# Mutational analysis of a minibinder against ParE

The target is the plasmid stabilization system protein ParE from Acidaminobacter, or possibly one domain of it. The site spans a helix, a strand and nearby loops, with a hydrophobic patch bordered by charged side chains.

Target sequence: MDNTFTIEYLPLAEEDIKTIFDYIRIDDPNTAVKILDQFDKKIDLLTNFPYMGAVPRDPYIAQMKYRFLVVETFLVFYVVMEELNKVEIRRVFNSKQKYDAFL

Starting binder, 78 residues: QPPESLRQIIADFLQMLKKAPSSDQAKAIAEVFADTLEQYEDEFDEEDRKLIRKIKPLFKKFSPDKVVRLIEKLLRRR

Computed backbone of the complex, before any changes:
Amino acid sequence: MDNTFTIEYLPLAEEDIKTIFDYIRIDDPNTAVKILDQFDKKIDLLTNFPYMGAVPRDPYIAQMKYRFLVVETFLVFYVVMEELNKVEIRRVFNSKQKYDAFL
Amino acid sequence: QPPESLRQIIADFLQMLKKAPSSDQAKAIAEVFADTLEQYEDEFDEEDRKLIRKIKPLFKKFSPDKVVRLIEKLLRRR
């Protein structure tokens, strides 16, 4: 790998992850910790493979240069900023949410 | 930009598995691959869904290297 990307989280993405963690830990603290580990491990893959995520099929969302990484039932929406060698994590939603309004 | 075909999605993941710099990263890529196929299963036609159903169990049984070889063999039969 000749070129690696840095990962930056928007505050709103951090808030999304915290909300998911808080929701799960009420009933299952061990699973809540595991999902944080999964987010960390899978998002870190984007340092070497920034285009791993899928392009959304909605043309309006796709035109905004979003990709999403699938982590279990969650979708991690991000953009690739090639000139900065940066991946910016923008939002995290459950795959069943109507997320197009919130992007 | 048009949506990727199932075959392109599979090919991209196979290349990433081959380029993974560690066994830990290969396992993580394989898990994303399986989750991505699950997310997309309902979006493809029946022939593609049959292919997804053949691929998904391989991730539970075999190492990423073996999964790559098995998927490549499966795709060649067509």
């Amino acid at each position: 790998m000749d070129n690696t990307f840095t990962i930056e989280y928007l505050p709103l993405a951090e808030e999304d992850i915290k909300t998911i963690f808080d929701y799960i830990r009420i009933d299952d603290p061990n699973t809540a910790v595991k999902i944080l580990d999964q987010f960390d491990k899978k998002i870190d893959l984007l340092t070497n493979f920034p285009y791993m995520g899928a392009v959304p099929r909605d043309p309006y969302i796709a035109q905004m240069k979003y990709r999403f990484l699938v982590v279990e039932t969650f979708l991690v929406f991000y953009v690739v900023m090639e000139e900065l060698n940066k991946v910016e994590i923008r939002r995290v939603f459950n795959s069943k949410q109507k997320y197009d309004a919130f992007l | 930009q048009p949506p990727e075909s199932l075959r392109q999605i599979i090919a991209d993941f196979l290349q990433m598995l081959k380029k993974a710099p560690s066994s830990d990263q290969a396992k993580a890529i394989a898990e994303v691959f399986a989750d991505t196929l699950e997310q997309y299963e309902d979006e493809f036609d029946e022939e593609d869904r049959k292919l997804i159903r053949k691929i998904k169990p391989l991730f539970k049984k075999f190492s990423p290297d073996k999964v790559v070889r098995l998927i490549e063999k499966l795709l060649r039969r067509r």

The binder's first two helices initially cover target Leu45, Phe49, Met52 and Val70, and the second forms salt bridges to target Lys42 and Arg57. All structures and outcomes here are computed: each verdict comes from a score of the predicted interface, with no laboratory measurement. Each variant is compared with the parent sequence, the best design up to that point, and all mutations are in the binder.

## A20V/E43R

A20V/E43R is far inferior by the score. In the parent, loop residue Ala20 grazes target Phe49, and Glu43 in helix 2 forms a salt bridge with target Arg57. Arginine would turn that attraction into repulsion, a plausible cause, but the variant has no reliable pose and the valine may also contribute.

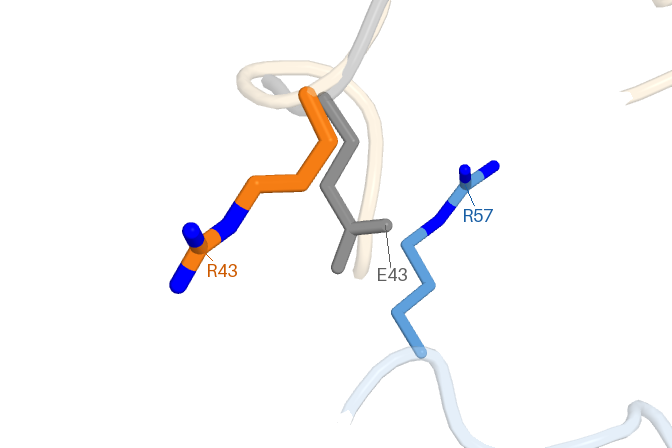
E43R beside target Arg57, overlaid on the parent pose, with the old side chain gray, the new one orange and target residues blue. These views use one predicted model apiece and draw its polar contacts as dashes; only those that persist from model to model count as bonds in the text.

## A28G/T36D

Computed binding goes down sharply with A28G/T36D. Ala28 in helix 2 rests against target Lys42 and Leu45, whereas glycine only brushes Leu45 and is a poor helix former. Thr36 lightly touches target Val70, and its replacement puts a negative charge near nonpolar target Met52 and Ala54. Either change could be costly.

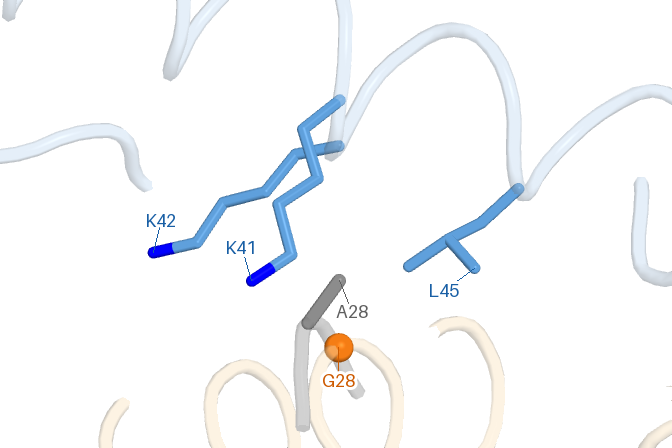
A28G with target Lys41, Lys42 and Leu45.

## M16L/E31Q

M16L/E31Q is predicted to bind much more weakly. Leu16 in helix 1 still meets target Phe49 and Met52, while Gln31 in helix 2 trades the salt bridge to target Lys42 for a hydrogen bond. Binder Phe13 and Ile29 both lose target Met52, suggesting disturbed hydrophobic packing.

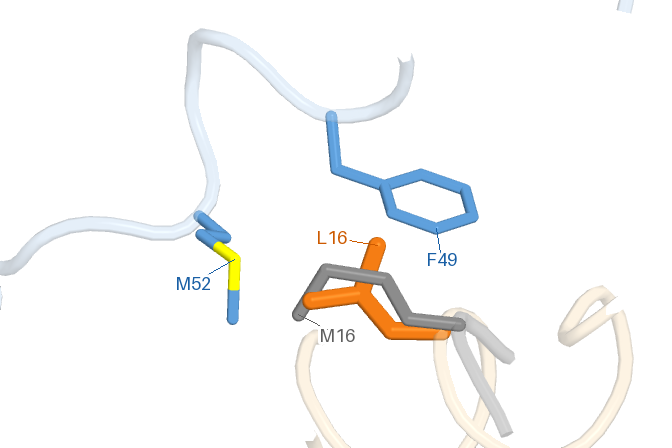
M16L with target Phe49 and Met52.

## V32A/E43D

The score rates V32A/E43D far inferior, and no dependable pose emerges. Val32 in helix 2 sits against target Lys42 and Met52, so alanine may leave a gap mid-interface. Aspartate keeps the charge facing target Arg57 but shortens its reach.

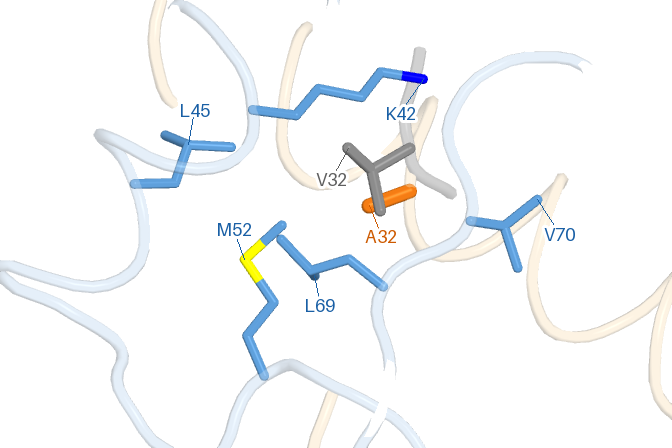
V32A with target Lys42, Leu45, Met52, Leu69 and Val70.

## F13A/D35E

With F13A/D35E, computed binding falls steeply. Removing the Phe13 ring from helix 1 ends its contact with target Met52. In helix 2, Asp35 hydrogen-bonds to the backbone of target Glu72. The longer glutamate gains a salt bridge to target Lys42 but loses that bond and lies near the like charge of Glu72.

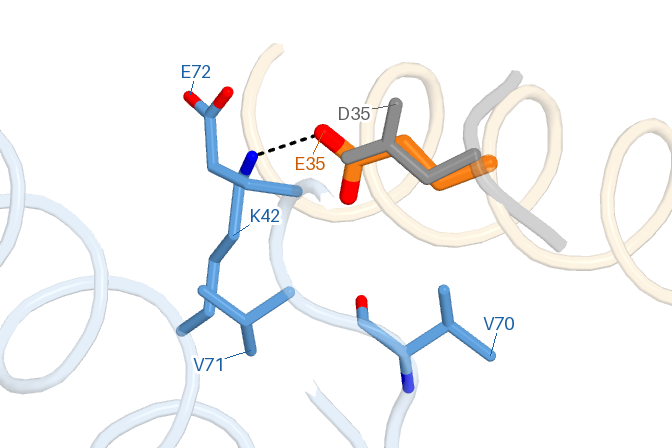
D35E with target Lys42, Val70, Val71 and Glu72.

## M16W/Q39Y

M16W/Q39Y is predicted to bind more tightly and becomes the parent sequence. Trp16 keeps methionine's contacts with target Phe49 and Met52 and adds Tyr51. In helix 2, Gln39 reaches only target Val70, whereas Tyr39 also meets Phe68, Leu75 and Ser95. Both rings plausibly cover more nonpolar surface, though this variant cannot apportion the gain.

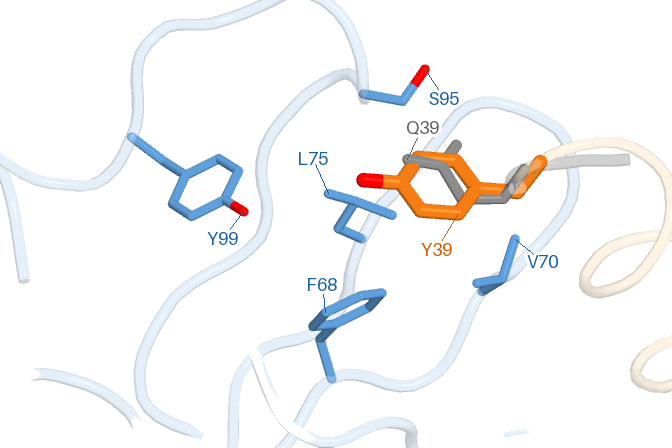
Q39Y with target Phe68, Val70, Leu75, Ser95 and Tyr99.

## I29W/E31W

I29W/E31W is far inferior by the score and yields no trustworthy pose. Ile29 in helix 2 fits among target Leu45, Phe49 and Met52, where tryptophan may be too bulky. The second tryptophan removes the charge that pairs with target Lys42.

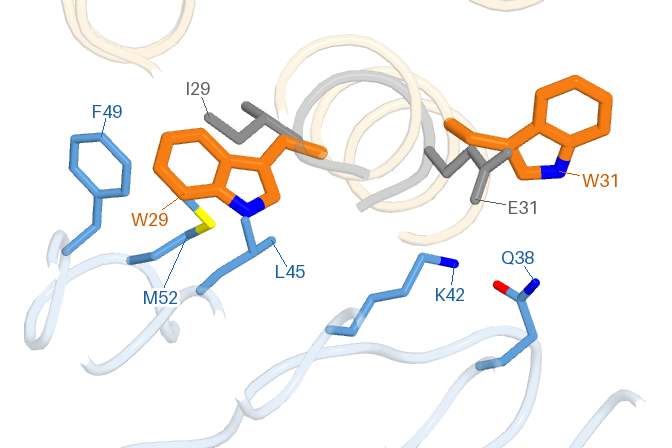
I29W and E31W overlaid on the parent pose, with target Gln38, Lys42, Leu45, Phe49 and Met52.

## I29N/E43M

Computed binding drops heavily for I29N/E43M, whose placement is also uncertain. Asparagine would put a polar amide into the hydrophobic patch that Ile29 occupies, and methionine cannot form a salt bridge with target Arg57. Both variants at position 29 are consistent with a need for a medium nonpolar side chain, but neither isolates it.

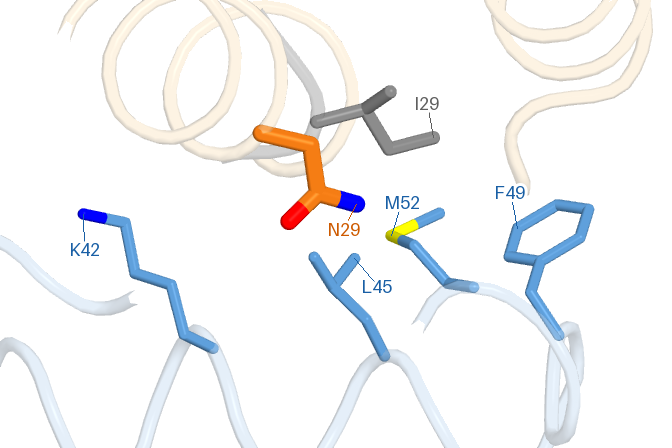
I29N overlaid on the parent pose, with target Lys42, Leu45, Phe49 and Met52.

## Q1E/A20F

Q1E/A20F is predicted to bind far more weakly. The terminal residue loses a marginal contact with target Arg57, while Phe20 engages target Phe49 more fully than alanine does. However, binder Trp16 loses target Tyr51 and Met52, and binder Phe13 loses Met52. The new ring may gain its contact by displacing helix 1.

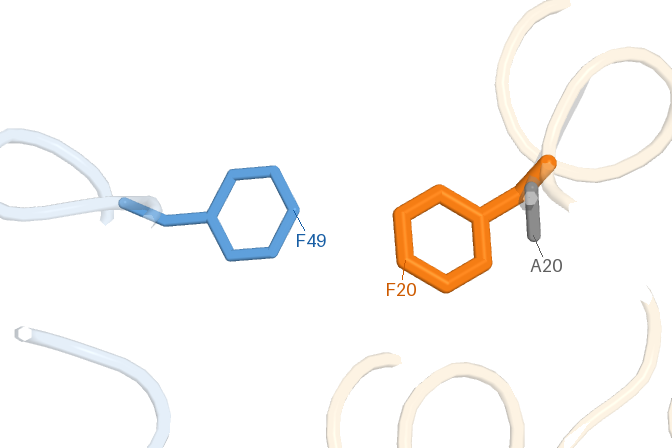
A20F with target Phe49, the parent overlaid on the variant's pose.

## V32A/Y39H

V32A/Y39H is inferior by the score. Ala32 keeps target Lys42 but loses Leu69, and the smaller, more polar His39 keeps target Val70 and Leu75 but loses Phe68 and Ser95. Binder Glu31 also shifts its salt bridge from target Lys42 to Lys41. Thinner packing along the target strand is a likely explanation.

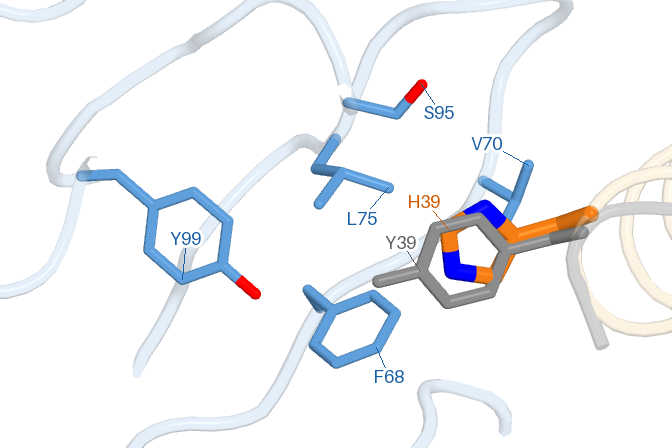
Y39H with target Phe68, Val70, Leu75, Ser95 and Tyr99.

## R7S/Y40L

Computed binding goes up with R7S/Y40L, which becomes the parent sequence. Position 7 in helix 1 has no steady target contact with either side chain. In helix 2, Tyr40 lies against target Ala54, whereas leucine only skims Ala54 and Phe68. Binder Glu43 now also packs against target Arg57, but other contacts disappear, so the contacts do not clearly explain the gain.

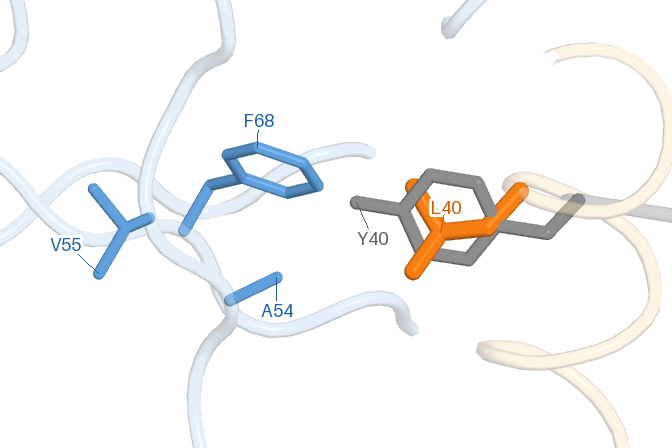
Y40L with target Ala54, Val55 and Phe68.

## D35N/E43D

D35N/E43D is level with the parent by the score and is not retained. Asn35 stays against target Val70 without the hydrogen bond to the Glu72 backbone, so that bond appears dispensable here. Asp43 preserves the salt bridge to target Arg57, which points toward V32A as the more damaging half of V32A/E43D, although the parent differs.

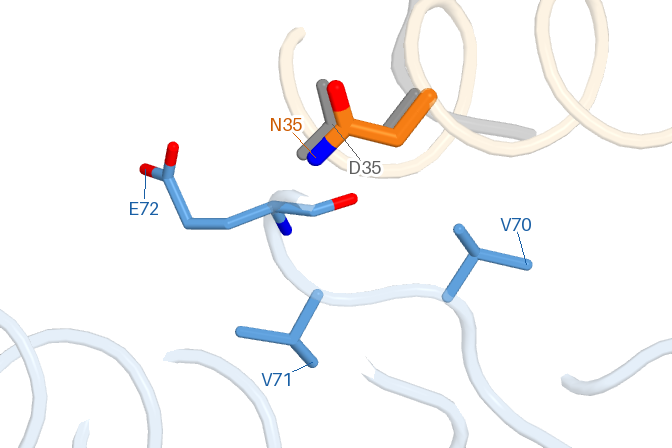
D35N with target Val70, Val71 and Glu72.

## W16N/D35N

W16N/D35N is predicted to bind more weakly. The small, polar Asn16 keeps target Phe49 but gives up Tyr51 and Met52. Asn35 again lacks the backbone hydrogen bond, and binder Val32 loses target Leu69. Since D35N was tolerated alongside E43D, the cost may lie in W16N or in the combination.

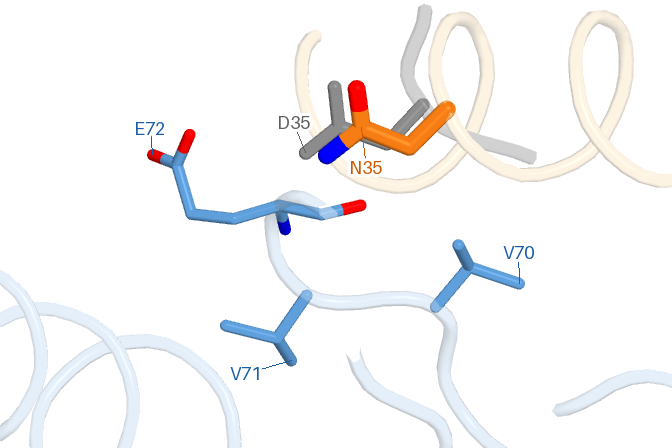
D35N with target Val70, Val71 and Glu72.

## S5T/W16N

Computed binding is essentially unchanged for S5T/W16N, and the parent stays. Loop position 5 has no steady target contact before or after. Asn16 again reaches only target Phe49, while binder Thr36 gains target Val70. Losing tryptophan's extra contacts therefore need not carry a penalty.

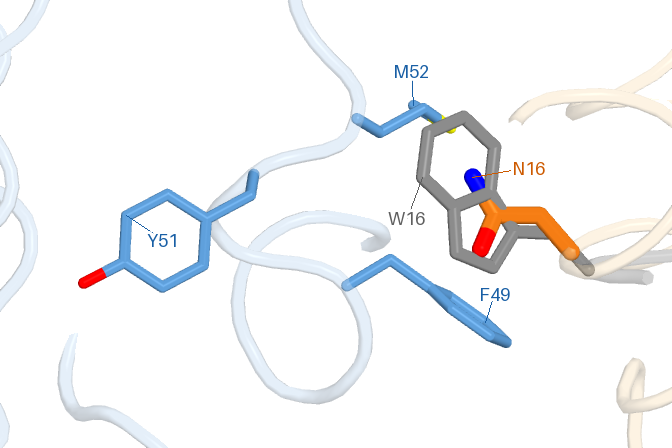
W16N with target Phe49, Tyr51 and Met52.

## W16M/E31Q

W16M/E31Q scores about the same as the parent and is not adopted. Met16 covers target Phe49 and Met52 without Tyr51, and Gln31 replaces the salt bridge to target Lys42 with a hydrogen bond. A neutral polar partner thus seems adequate for Lys42. The result also suggests that Tyr39 supplies much of the M16W/Q39Y gain, and that leucine may be the problem in M16L/E31Q, although the backgrounds differ.

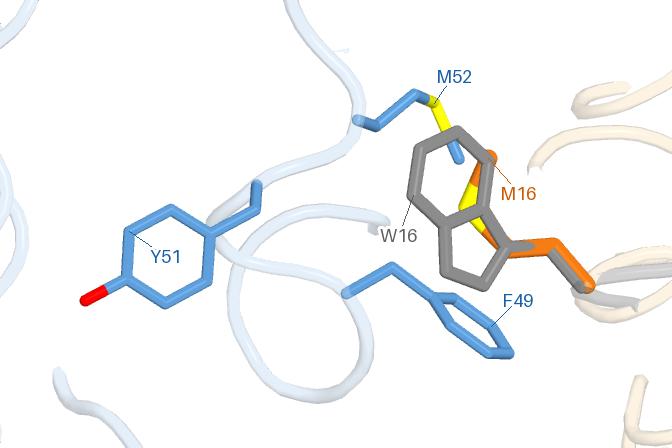
W16M with target Phe49, Tyr51 and Met52.

## K19A/E43D

Predicted binding holds steady with K19A/E43D, leaving the parent in place. Alanine at position 19 in helix 1 still contacts target Phe49, so lysine's length and charge appear unnecessary. Asp43 packs less against target Arg57 but again keeps the salt bridge.

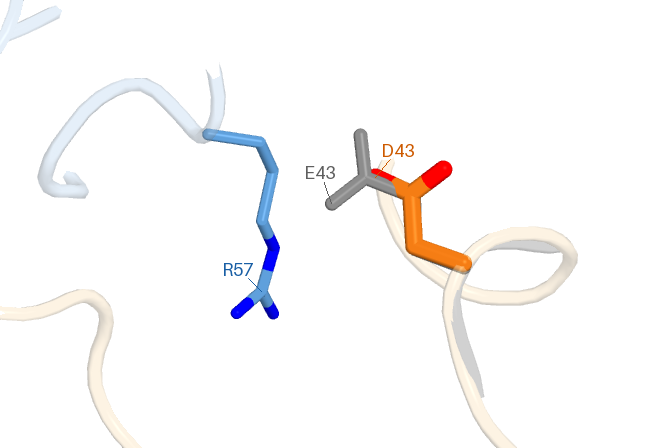
E43D with target Arg57.

## E4R/W16N

With E4R/W16N, computed binding goes down. Loop residue Glu4 lightly touches target Ala54, Val55, Arg57 and Arg67, whereas arginine brings a like charge close to Arg67. Binder Pro3 loses target Arg57, and Asn16 again keeps only target Phe49. Because W16N was tolerated with S5T, charge repulsion is the likelier cause.

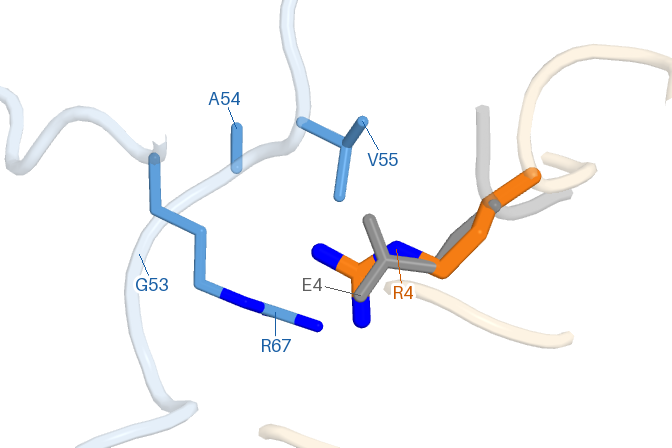
E4R with target Gly53, Ala54, Val55 and Arg67.

## W16Y/V32Y

W16Y/V32Y is far inferior by the score. Tyr16 keeps target Phe49 and Met52 but not Tyr51, and Tyr32 adds target Val70 to valine's contacts with Lys42, Met52 and Leu69. Yet binder Ala28 and Glu31 both lose target Lys42, which now pairs with binder Asp35. The large ring at position 32 may crowd the interface and shift helix 2.

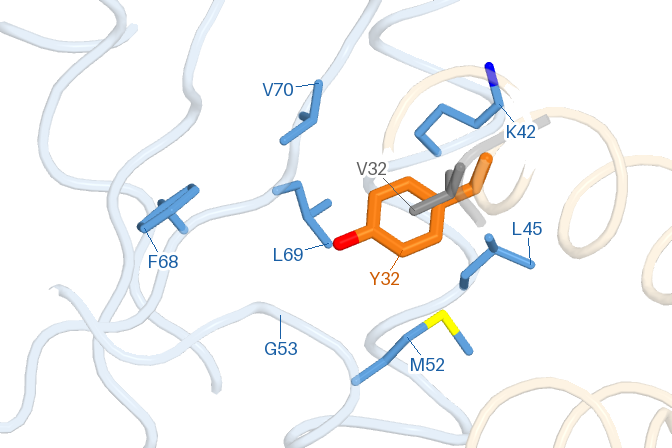
V32Y with target Lys42, Leu45, Met52, Phe68, Leu69 and Val70.

## Q1S/W16A

Q1S/W16A is predicted to bind about as tightly as the parent and is not carried forward. Ser1 loses faint contacts with target Val55 and Ala62. Even alanine at position 16 reaches target Phe49 and Met52, and binder Thr36 gains target Val70, further suggesting that tryptophan's bulk is optional in this background.

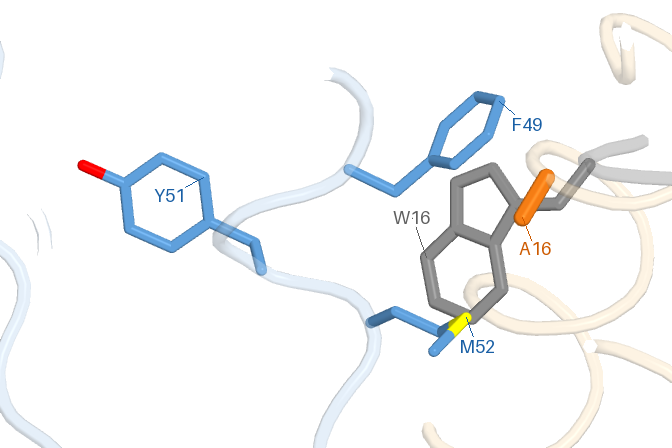
W16A with target Phe49, Tyr51 and Met52.

## Best design and target preferences

The best design carries R7S/M16W/Q39Y/Y40L. It is superior to the starting binder by the score, and its interface is predicted with confidence.

Final sequence: QPPESLSQIIADFLQWLKKAPSSDQAKAIAEVFADTLEYLEDEFDEEDRKLIRKIKPLFKKFSPDKVVRLIEKLLRRR

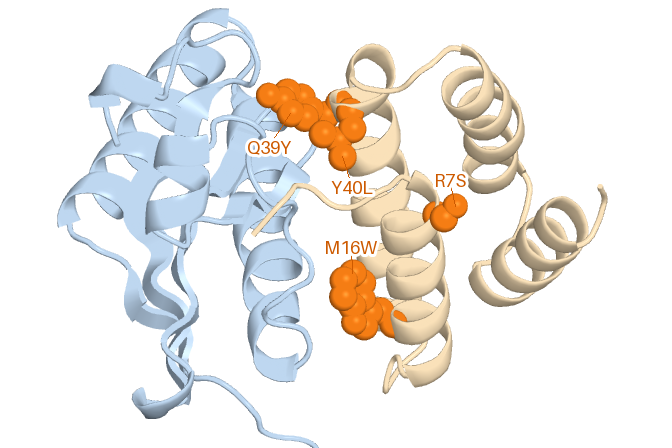
The final complex, with the target pale blue, the binder pale orange and side chains that differ from the start as orange spheres.

Because every variant carries two mutations, preferences at single positions are inferences. The predictions favor a closely fitted nonpolar face on helix 2, with binder Ala28, Ile29 and Val32 over target Leu45, Phe49, Met52 and Leu69, and Phe13 from helix 1 against Met52. They also favor a large aromatic side chain at binder position 39, where tyrosine spans target Phe68, Val70, Leu75 and Ser95. Leu40 and Ser7 are favored as a pair, for unclear reasons.

At the edges, the predictions favor either acidic residue at binder position 43 opposite target Arg57, and accept glutamate or glutamine at 31 and aspartate or asparagine at 35. Position 16 is fairly permissive in the final background, and position 19 accepts alanine.

The changes to avoid, by these predictions, are positive charge near target Arg57 and Arg67, larger side chains at binder position 20, and enlarging, shrinking or adding polarity to the central residues of helix 2. An added contact is not enough when it comes at the expense of the packing around it.